Substitutions in an antibody Fv directed at a DUF4279 domain-containing protein

The target was a DUF4279 domain-containing protein from Stenotrophomonas.

Target sequence: MSIQVTNISLRIWHPSMRASDIALEFGLTPRFSRTVGDPRPPSSDGGLYDETYVSMQLVSKASVELDEELRRWCDVLSAKARFLDEIVGGGGKAEFYVSLFTEALGGFELDHSLLKRIVELSLGVSVEIYPPVAG

Starting Fv, with VH and VL each numbered sequentially: VH: QVQLQESGPGLVKPSQTLSLTCSFSGFSLSDSRTAAGWIRQPSGKGLEWLAHINYEDEAYYNPSLKSRLTISKDTSKNQVSLKITSVTAADTAVYFCAHIWNGHLLIAYWGQGTLVTVSS VL: DIQMTQSTSSLSASVGDRVTITCRASQSVGNDLNWYQQKPGKAVKLLIYYVILRTSGVPSRFSGSGSGTDYTLTISSLQQEDFATYFCQQSLLLPLTFGQGTKLEIK

In silico complex, binder last:
Amino acid sequence: MSIQVTNISLRIWHPSMRASDIALEFGLTPRFSRTVGDPRPPSSDGGLYDETYVSMQLVSKASVELDEELRRWCDVLSAKARFLDEIVGGGGKAEFYVSLFTEALGGFELDHSLLKRIVELSLGVSVEIYPPVAG
Amino acid sequence: QVQLQESGPGLVKPSQTLSLTCSFSGFSLSDSRTAAGWIRQPSGKGLEWLAHINYEDEAYYNPSLKSRLTISKDTSKNQVSLKITSVTAADTAVYFCAHIWNGHLLIAYWGQGTLVTVSS
Amino acid sequence: DIQMTQSTSSLSASVGDRVTITCRASQSVGNDLNWYQQKPGKAVKLLIYYVILRTSGVPSRFSGSGSGTDYTLTISSLQQEDFATYFCQQSLLLPLTFGQGTKLEIK
């Protein structure tokens, strides 16, 4: 398999919800989070955040099939379909953030039935592809 | 091909400001996946992350040195600079610039390093 | 802050030996664990990232493993050119932090 590691996160932006409330609703531990109106982190020379952001890791595994993991998480997230609709309807955004760490030529498929499930959950997909670090 | 080149003063007197510049090629500092930063290594000692700056100009600093550090970016020149104020002998180190994969905070590429000696 | 500890500061071994270098994190870092190699007078080089991924050109005798808080770098058959200092580093949270380094010396 040319994809060596797959990382999938659920990323959410919202103009007014608190990051802690979003994370609590999903029952997931955020890796990155901030709430609108929070001061920027101490290592930053900035003001206040203008929107809430939460990133919650779903998968970090070697040798997995992307489509299988996305289907599994669509099943898990189906219990939160109304909350996802509320996020997007309130001016927010939600997506699977997919990081693919590759070694050689490879690919993946998101077939029609999987795309339909993702759209029905009001989710987008963002993909970042990481080639091997050059020696 | 990603390349990083540090430029620094070599010798700095105590209490002065240390200024470093790093020039990048093979990628753009305006790329949303890109951050750039600085790590140092005192002689015979370990590695210490100092600061990095991302594509949105958000700067992050090591809390132990934050009041003395300023990182800046010039995207038109594809350069990142670091200033350290009020230097002492403890700031004598090899300074490396770094290319960071922003989404995962991975230090993917390092420059060759430039030695800065703080001495009277 | 996440502290990274390499309990062995120096390790001696012979060509052909299997060498294991260990790293412990003060809290779980998951897959956000990297290894760097630094030869004397040379730049620091990313060796292994995301616990298991080798940088291009790194020989297959280098491998990484571990999870949670305990990680290892293994050299399956030590070669003369592997004399270097090896650092682990976590990229989960700021500040980014490194282990103290393990200097590998060849007998």
């Amino acid at each position: 398999m040319s994809i060596q590691v797959t990382n999938i996160s659920l990323r959410i932006w919202h103009p007014s919800m608190r990051a802690s409330d979003i994370a609590l609703e999903f029952g997931l531990t955020p890796r990155f989070s901030r709430t609108v109106g929070d001061p920027r982190p101490p290592s930053s020379d900035g003001g206040l955040y203008d929107e809430t952001y939460v990133s919650m890791q779903l998968v970090s595994k070697a040798s997995v099939e992307l489509d299988e993991e996305l289907r599994r998480w669509c099943d898990v997230l189906s219990a939160k379909a109304r909350f996802l609709d509320e996020i997007v309807g309130g001016g927010g955004k939600a997506e699977f953030y997919v990081s693919l760490f590759t070694e050689a030529l490879g690919g993946f498929e998101l077939d029609h039935s999987l795309l339909k499930r993702i759209v029905e959950l009001s989710l987008g997909v963002s993909v970042e592809i990481y080639p091997p670090v050059a020696g | 091909q990603v390349q990083l080149q540090e430029s620094g003063p070599g010798l700095v007197k105590p209490s002065q400001t240390l200024s470093l510049t790093c020039s990048f090629s093979g990628f753009s500092l305006s790329d949303s996946r890109t951050a750039a930063g600085w790590i140092r290594q005192p002689s015979g000692k370990g590695l210490e992350w100092l600061a990095h700056i991302n594509y949105e100009d958000e700067a992050y600093y090591n809390p132990s040195l934050k009041s003395r550090l300023t990182i800046s970016k010039d995207t038109s020149k594809n350069q990142v600079s670091l200033k350290i104020t009020s230097v002492t002998a403890a700031d004598t180190a090899v300074y490396f610039c770094a290319h960071i994969w922003n989404g995962h905070l991975l230090i993917a590429y390092w420059g060759q390093g430039t030695l800065v000696t703080v001495s009277s | 802050d996440i502290q990274m500890t390499q309990s062995t500061s120096s390790l001696s071994a012979s060509v052909g030996d299997r060498v294991t270098i260990t790293c412990r994190a003060s809290q779980s870092v998951g897959n956000d664990l990297n290894w760097y190699q630094q030869k004397p007078g040379k730049a620091v080089k990313l060796l292994i990232y995301y616990v298991i991924l080798r940088t291009s050109g790194v020989p297959s005798r280098f491998s990484g493993s571990g999870s949670g808080t305990d990680y290892t770098l293994t050299i399956s058959s030590l070669q003369q050119e592997d004399f270097a200092t090896y650092f682990c580093q976590q990229s989960l949270l700021l500040p980014l932090t490194f282990g103290q380094g393990t200097k590998l010396e060849i007998k």

All structures were predicted, and every effect on binding was computed from the modelled interfaces rather than measured.

(1) The first design carried VL D32W in CDR-L1 and was predicted to bind far more weakly than the starting Fv, which remained the parent. The aspartate had formed a salt bridge with target R31, whereas the tryptophan found no stable partner. The binding pose shifted, VH H104 lost its hydrogen bond to target S99, and VH Y109 no longer lay against target A134. A bulky, neutral ring appeared ill suited to a site where a carboxylate had paired with arginine.

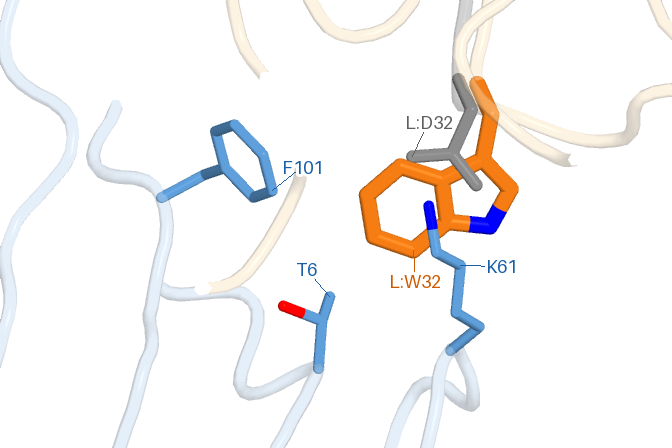
VL D32W near target T6, K61 and F101, with the old binder superposed on the new pose, the old side chain in gray, the new one in orange and target residues in blue. Here and below, any dashes link polar atoms that lie close in one sampled model; the discussion ignores those that don't recur across predictions.

(2) With VL G30S, also in CDR-L1, computed binding went up sharply. The glycine had made no steady contact, while the serine formed a hydrogen bond through its backbone to target S60. Target K61 also joined the interface, forming a salt bridge with VL D32 and resting against VH H104, which gave up its packing with target S99. Serine is less flexible than glycine and may have favored a loop shape that let its neighbors engage this lysine. This design became the parent.

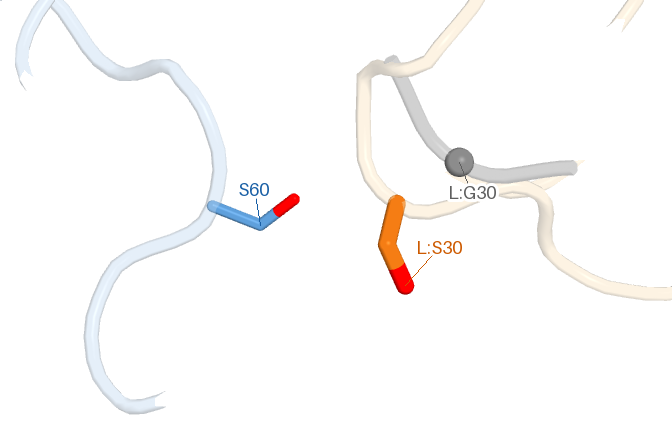
VL G30S beside target S60.

(3) VL N31E in CDR-L1 and VL L92D in CDR-L3 together gave a poorer predicted binder, and neither was kept. VL N31 had hydrogen-bonded to the backbone of target S60 and K61; the glutamate instead bonded to the S60 side chain and formed a salt bridge with K61. At VL 92, a backbone hydrogen bond to target R31 gave way to a salt bridge. The pose shifted, and VH E58 lost its packing with target P41 and its hydrogen bond to target Y49, while VH W101 parted from target F101. The new charge pairs apparently did not make up for the disturbed fit.

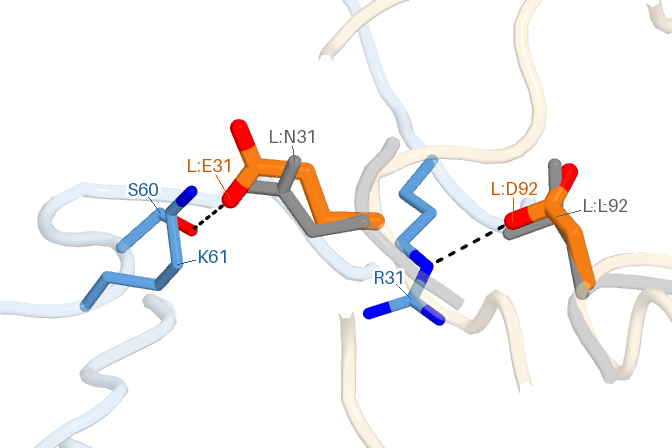
VL N31E and VL L92D with target R31, S60 and K61, the old binder overlaid on the new pose.

(4) A design combining VH E58D in CDR-H2, the reversion VL S30G and VL T55S in CDR-L2 underperformed the parent in silico and was dropped. The shorter VH D58 kept the salt bridge with target R40 but lost contact with target P41 and the hydrogen bond to target Y49. VL S55 only grazed target V133, where threonine had fitted closely. With glycine back at VL 30, the hydrogen bond to target S60 disappeared, as did the contacts of VL D32 and VH H104 with target K61. This mirrored design 2, making the reversion the likeliest cause.

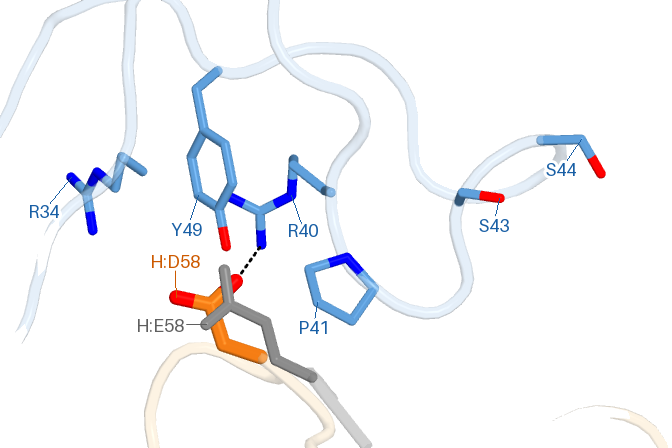
VH E58D among target R34, R40, P41, S43, S44 and Y49.

(5) VH S32Y in CDR-H1 was paired with VH E58D, and the design was predicted to bind more tightly. The tyrosine brushed target E128, where the serine had made no lasting contact, and neighboring VH R33 eased away from that glutamate. This time VH D58 preserved the salt bridge with target R40, the contact with target P41 and the hydrogen bond to target Y49. These small differences did not explain the gain or show which substitution produced it. Both were carried forward in the new parent.

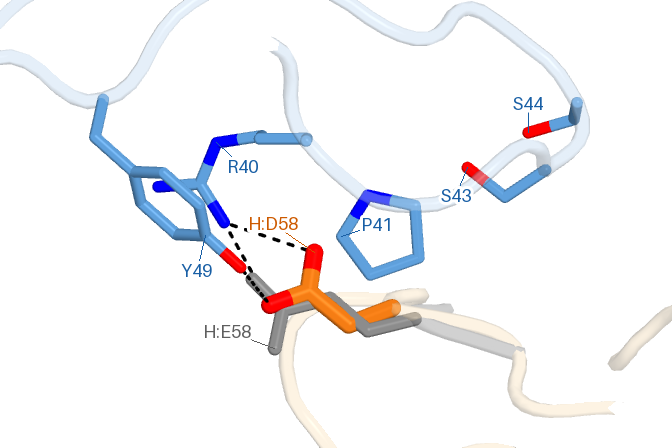
VH E58D with target R40, P41, S43, S44 and Y49.

(6) VH Y61P in CDR-H2 left computed binding essentially unchanged. The tyrosine had only skimmed target P42, and the proline had no steady contact, so little was lost. Elsewhere, the backbone hydrogen bond from VL S30 to target S60, which came and went between models, reappeared. The parent was retained.

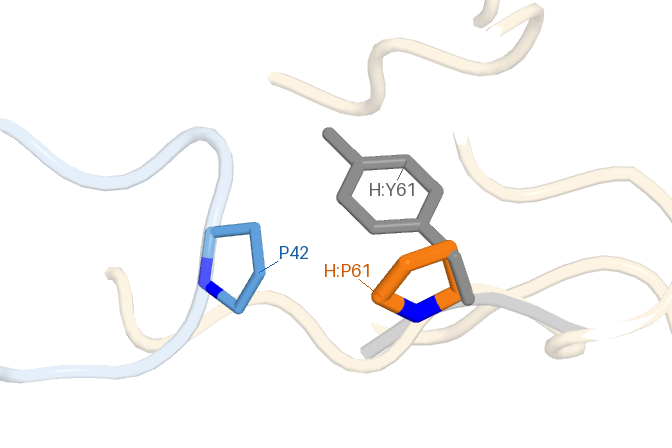
VH Y61P next to target P42.

(7) When VH Y60L in CDR-H2 was combined with VH W101M and VH Y109I in CDR-H3, computed binding went down. The leucine did not maintain the tyrosine's contact with target P41. VH W101 had spanned target F101, Y130 and V133, of which methionine reached only Y130. VH Y109 had lain against target V133 and A134 and hydrogen-bonded to the A134 backbone; isoleucine did none of this, and VH A108 also lost target V133. Removing these aromatic side chains plausibly cost more than new hydrogen bonds to target S43 returned, although their individual shares were not resolved. None was kept.

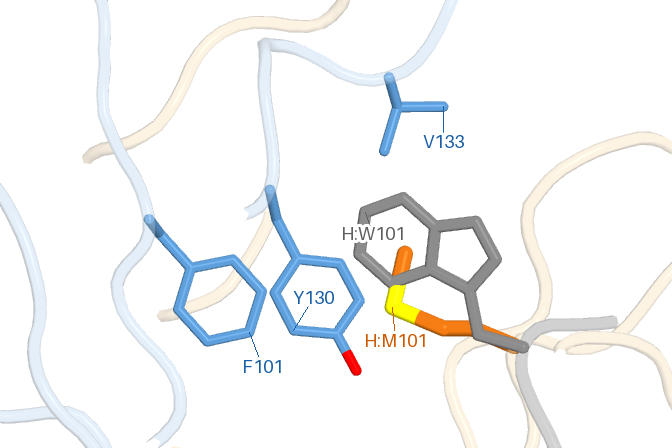
VH W101M with target F101, Y130 and V133.

(8) The design with VH L106Y in CDR-H3 and VL L53M and VL T55F in CDR-L2 was a much poorer predicted binder and was discarded. VL L53 had covered target Q4, V5 and F101, but methionine retained only F101. VL F55 lost the threonine's contact with target V133, and VH 106 merely traded a glancing contact with target V133 for one with Y130. The pose shifted, separating VH D58 and VH Y60 from target P41 and VH W101 from target F101. One possible reading was that the snug region around target V133 could not take the added rings.

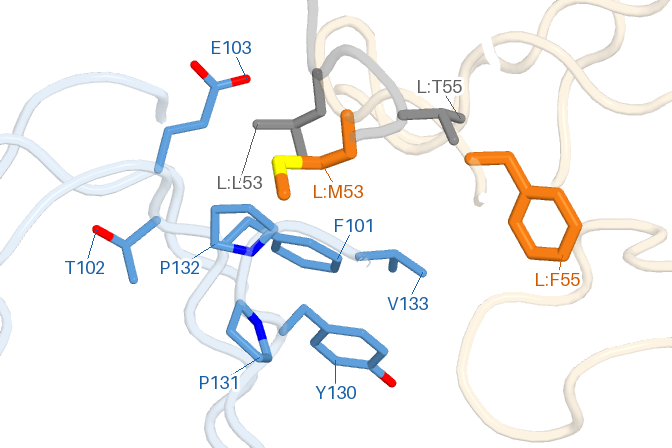
VL L53M and VL T55F with target F101 to E103 and Y130 to V133.

(9) VH Y32N, VH A59L and VL N31W, introduced together, were predicted to make the Fv bind more weakly. VH N32 lost the tyrosine's faint contact with target E128, while VH L59 in CDR-H2 settled against target S43 and S44, where alanine had only brushed P41 and P42. VL W31 reached target V5 and A62 but gave up the asparagine's hydrogen bonds to the backbone of target S60 and K61. Contacts with target P41 and the hydrogen bond to target Y49 were also lost. The added bulk and new salt bridges elsewhere seemed not to compensate, and the parent stood.

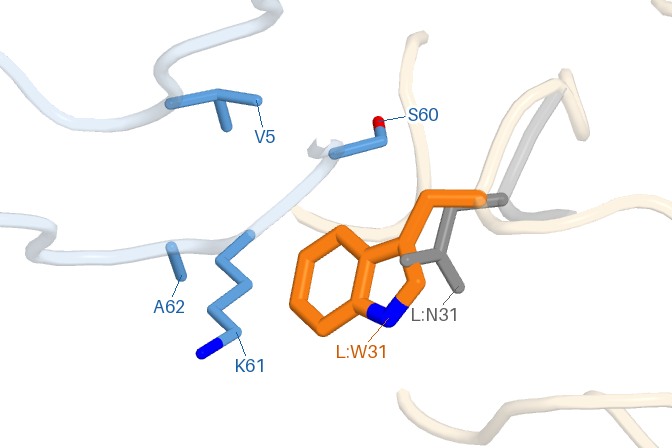
VL N31W with target V5, S60, K61 and A62.

(10) A design bearing VH R33Y in CDR-H1 with VH W101Q and VH L106F underperformed in silico by a wide margin. VH Y33 lay against target Y97 and E128, and VH F106 against target V133, both closer contacts than before. VH Q101 hydrogen-bonded to target E128 and Y130 but no longer reached target F101 or V133. Packing with target P41 and a hydrogen bond from VH H104 to target K61 were lost too. Burying a polar amide at a largely hydrophobic site may have been costly, but that substitution was not tested alone. The parent was kept.

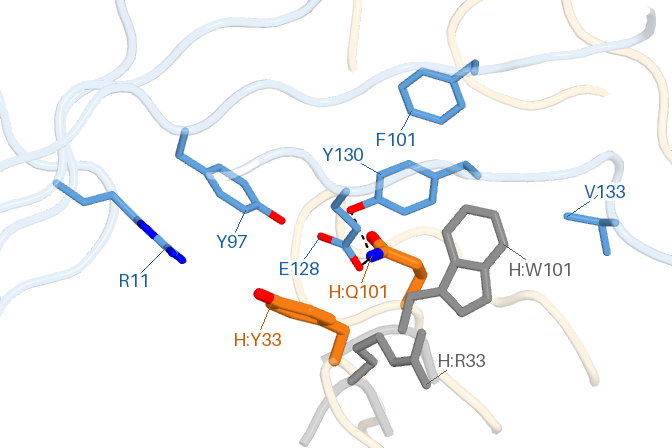
VH W101Q and VH R33Y with target R11, Y97, F101, E128, Y130 and V133.

(11) VL T55S on its own was predicted to bind about as tightly as the parent. Serine rested against target V133 as threonine had, suggesting that the extra methyl group was dispensable and further implicating VL S30G in design 4. The substitution was not adopted.

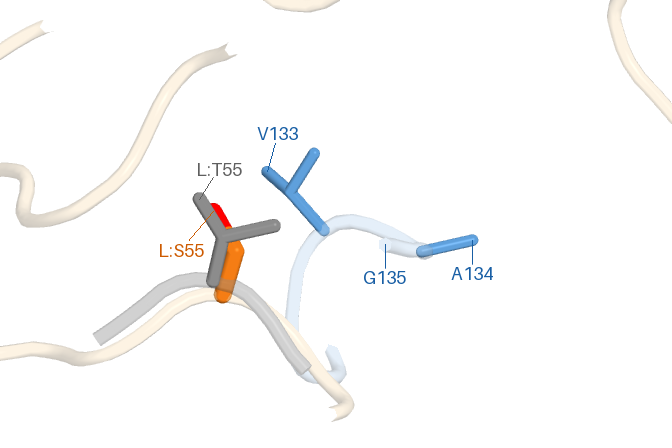
VL T55S beside target V133, A134 and G135.

(12) With VL Y49D in the framework and VL Y50E and VL S56L in CDR-L2, computed binding went down. VL Y49 had both lain against target V133 and hydrogen-bonded to its backbone, whereas the aspartate only grazed target F101. VL E50 kept the contacts with target K61 and F101 and added a salt bridge to the lysine. VL L56 gained contact with target P132 and kept the main-chain hydrogen bond to V133, but lost the one to G135. VH W101 and VH L105 also parted from target F101 and F32, respectively. A looser hold on the target's C-terminal segment may have outweighed the new charge pair, and the design was set aside.

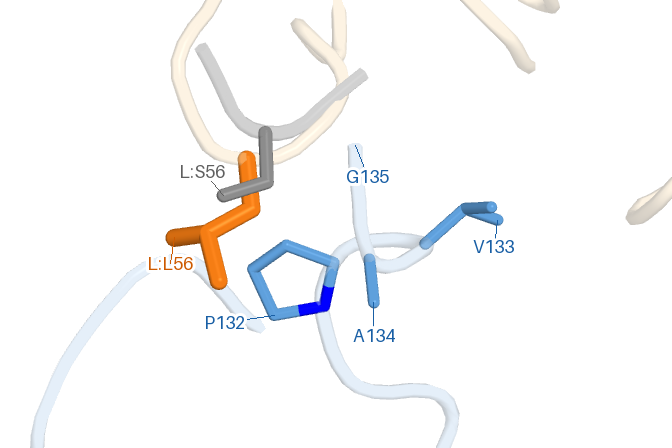
VL S56L with target P132, V133, A134 and G135.

(13) The combination of VH G103D in CDR-H3 with VL D32E and VL Y50F outperformed the parent in silico and replaced it. VL E32 kept the salt bridges with target R31 and K61 and, presumably through its longer reach, added a hydrogen bond to target Q57. VL F50 met target K61 and F101 just as tyrosine had. VH G103 had only skimmed target R31 and F32, while the aspartate rested on target Y97, close to the like charge of target E128. A new salt bridge from VH R33 to that glutamate may have eased the repulsion. The gain came despite VH Y60 losing target P41 and could not be assigned to any single substitution.

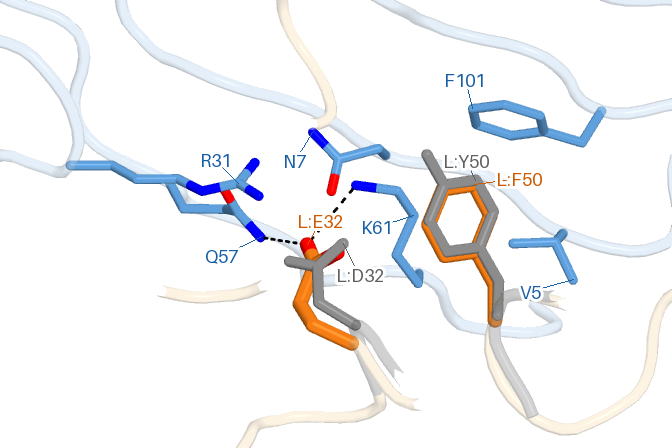
VL D32E and VL Y50F with target V5, N7, R31, Q57, K61 and F101.

(14) VH W101V performed on a par with the new parent in silico and was not carried forward. Valine kept contact with target Y130 but did not reach target F101 or V133, and VH H104 lost a hydrogen bond to target Y130. The large ring thus appeared unnecessary in this background. By inference, reduced packing at VH 101 was unlikely by itself to explain designs 7 and 10.

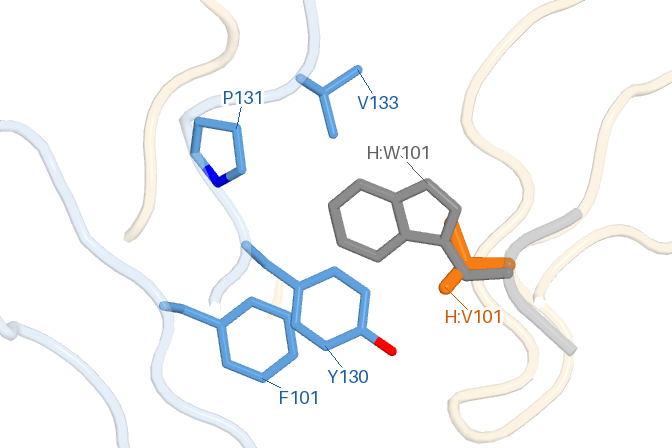
VH W101V with target F101, Y130, P131 and V133.

(15) VH R33S, VH Y109H and VL S30D together made no appreciable difference to computed binding. VH S33 gave up the arginine's salt bridge with target E128 and contact with Y97, but also removed a positive charge near target R11. VH H109 kept the hydrogen bond to the target A134 backbone without the tyrosine's packing. VL D30 formed a backbone hydrogen bond to target S60, which serine had only brushed in this parent, while VL S56 lost its bond to target G135. Gains and losses may have cancelled, and the parent was retained.

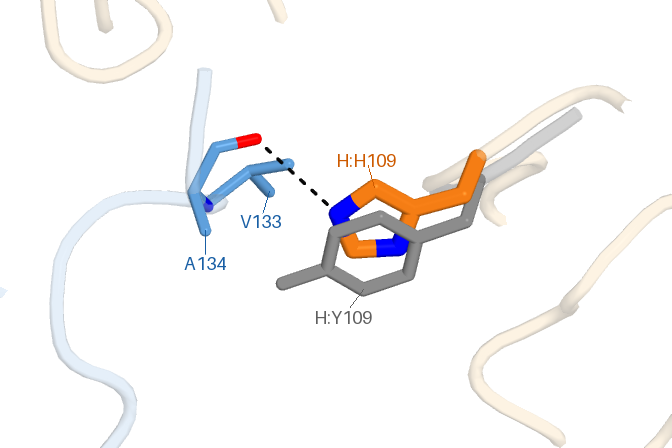
VH Y109H beside target V133 and A134.

(16) VH D57S in CDR-H2 with VH W101F gave a predicted binder comparable to the parent, and neither substitution was adopted. VH D57 had made only marginal contact with target S44, and serine had no stable partner. The phenylalanine covered target Y130 and V133 but not target F101. The salt bridge from VH R33 to target E128 and the hydrogen bond from VH H104 to target Y130 were lost without evident cost, consistent with designs 14 and 15.

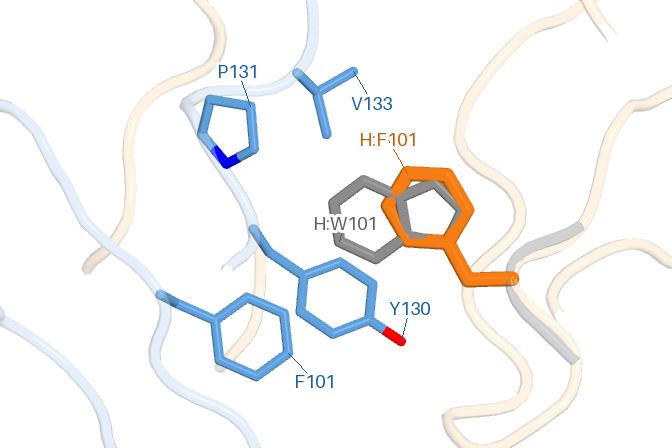
VH W101F with target F101, Y130, P131 and V133.

Design 13 was the best overall. It carried VH S32Y, E58D and G103D and VL G30S, D32E and Y50F, had a confidently modelled interface, and was predicted to bind far more tightly than the starting Fv.

Final sequence: VH: QVQLQESGPGLVKPSQTLSLTCSFSGFSLSDYRTAAGWIRQPSGKGLEWLAHINYEDDAYYNPSLKSRLTISKDTSKNQVSLKITSVTAADTAVYFCAHIWNDHLLIAYWGQGTLVTVSS VL: DIQMTQSTSSLSASVGDRVTITCRASQSVSNELNWYQQKPGKAVKLLIYFVILRTSGVPSRFSGSGSGTDYTLTISSLQQEDFATYFCQQSLLLPLTFGQGTKLEIK

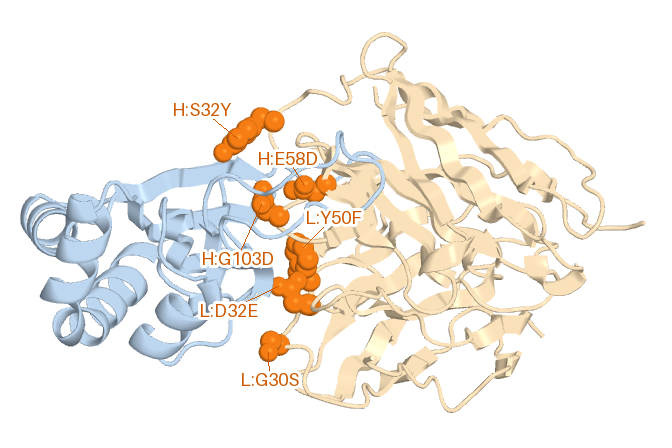
The whole final complex, with the target in pale blue, the binder in pale orange and side chains that differ from the start as orange spheres.

The predictions favored an acidic side chain at VL 32, between target R31 and K61, and serine over glycine at VL 30, where aspartate was also tolerated. These were the best-supported preferences, since single substitutions at both positions had large effects. Combined substitutions pointed, less firmly, to asparagine at VL 31 for bonding to the backbone of target S60 and K61. The basic patch at target R34 and R40 was met by acidic VH E56 and D58. VH H104, which was never varied, sat among target N7, K61, S99, F101 and Y130.

Around target V5, F101 and V133 to G135, the favored designs paired hydrophobic packing with hydrogen bonds to the target backbone. They had tyrosine at VL 49, an aromatic ring at VL 50, leucine at VL 53, small residues at VL 55 and 56, and a hydrogen-bonding ring at VH 109. At VH 101, tryptophan, phenylalanine and valine all served against target Y130. The predictions disfavored tryptophan at VL 32, as well as combinations that placed bulky rings at VL 31, VL 55 or VH 106, put glutamine at VH 101, or gained salt bridges at the expense of backbone hydrogen bonds.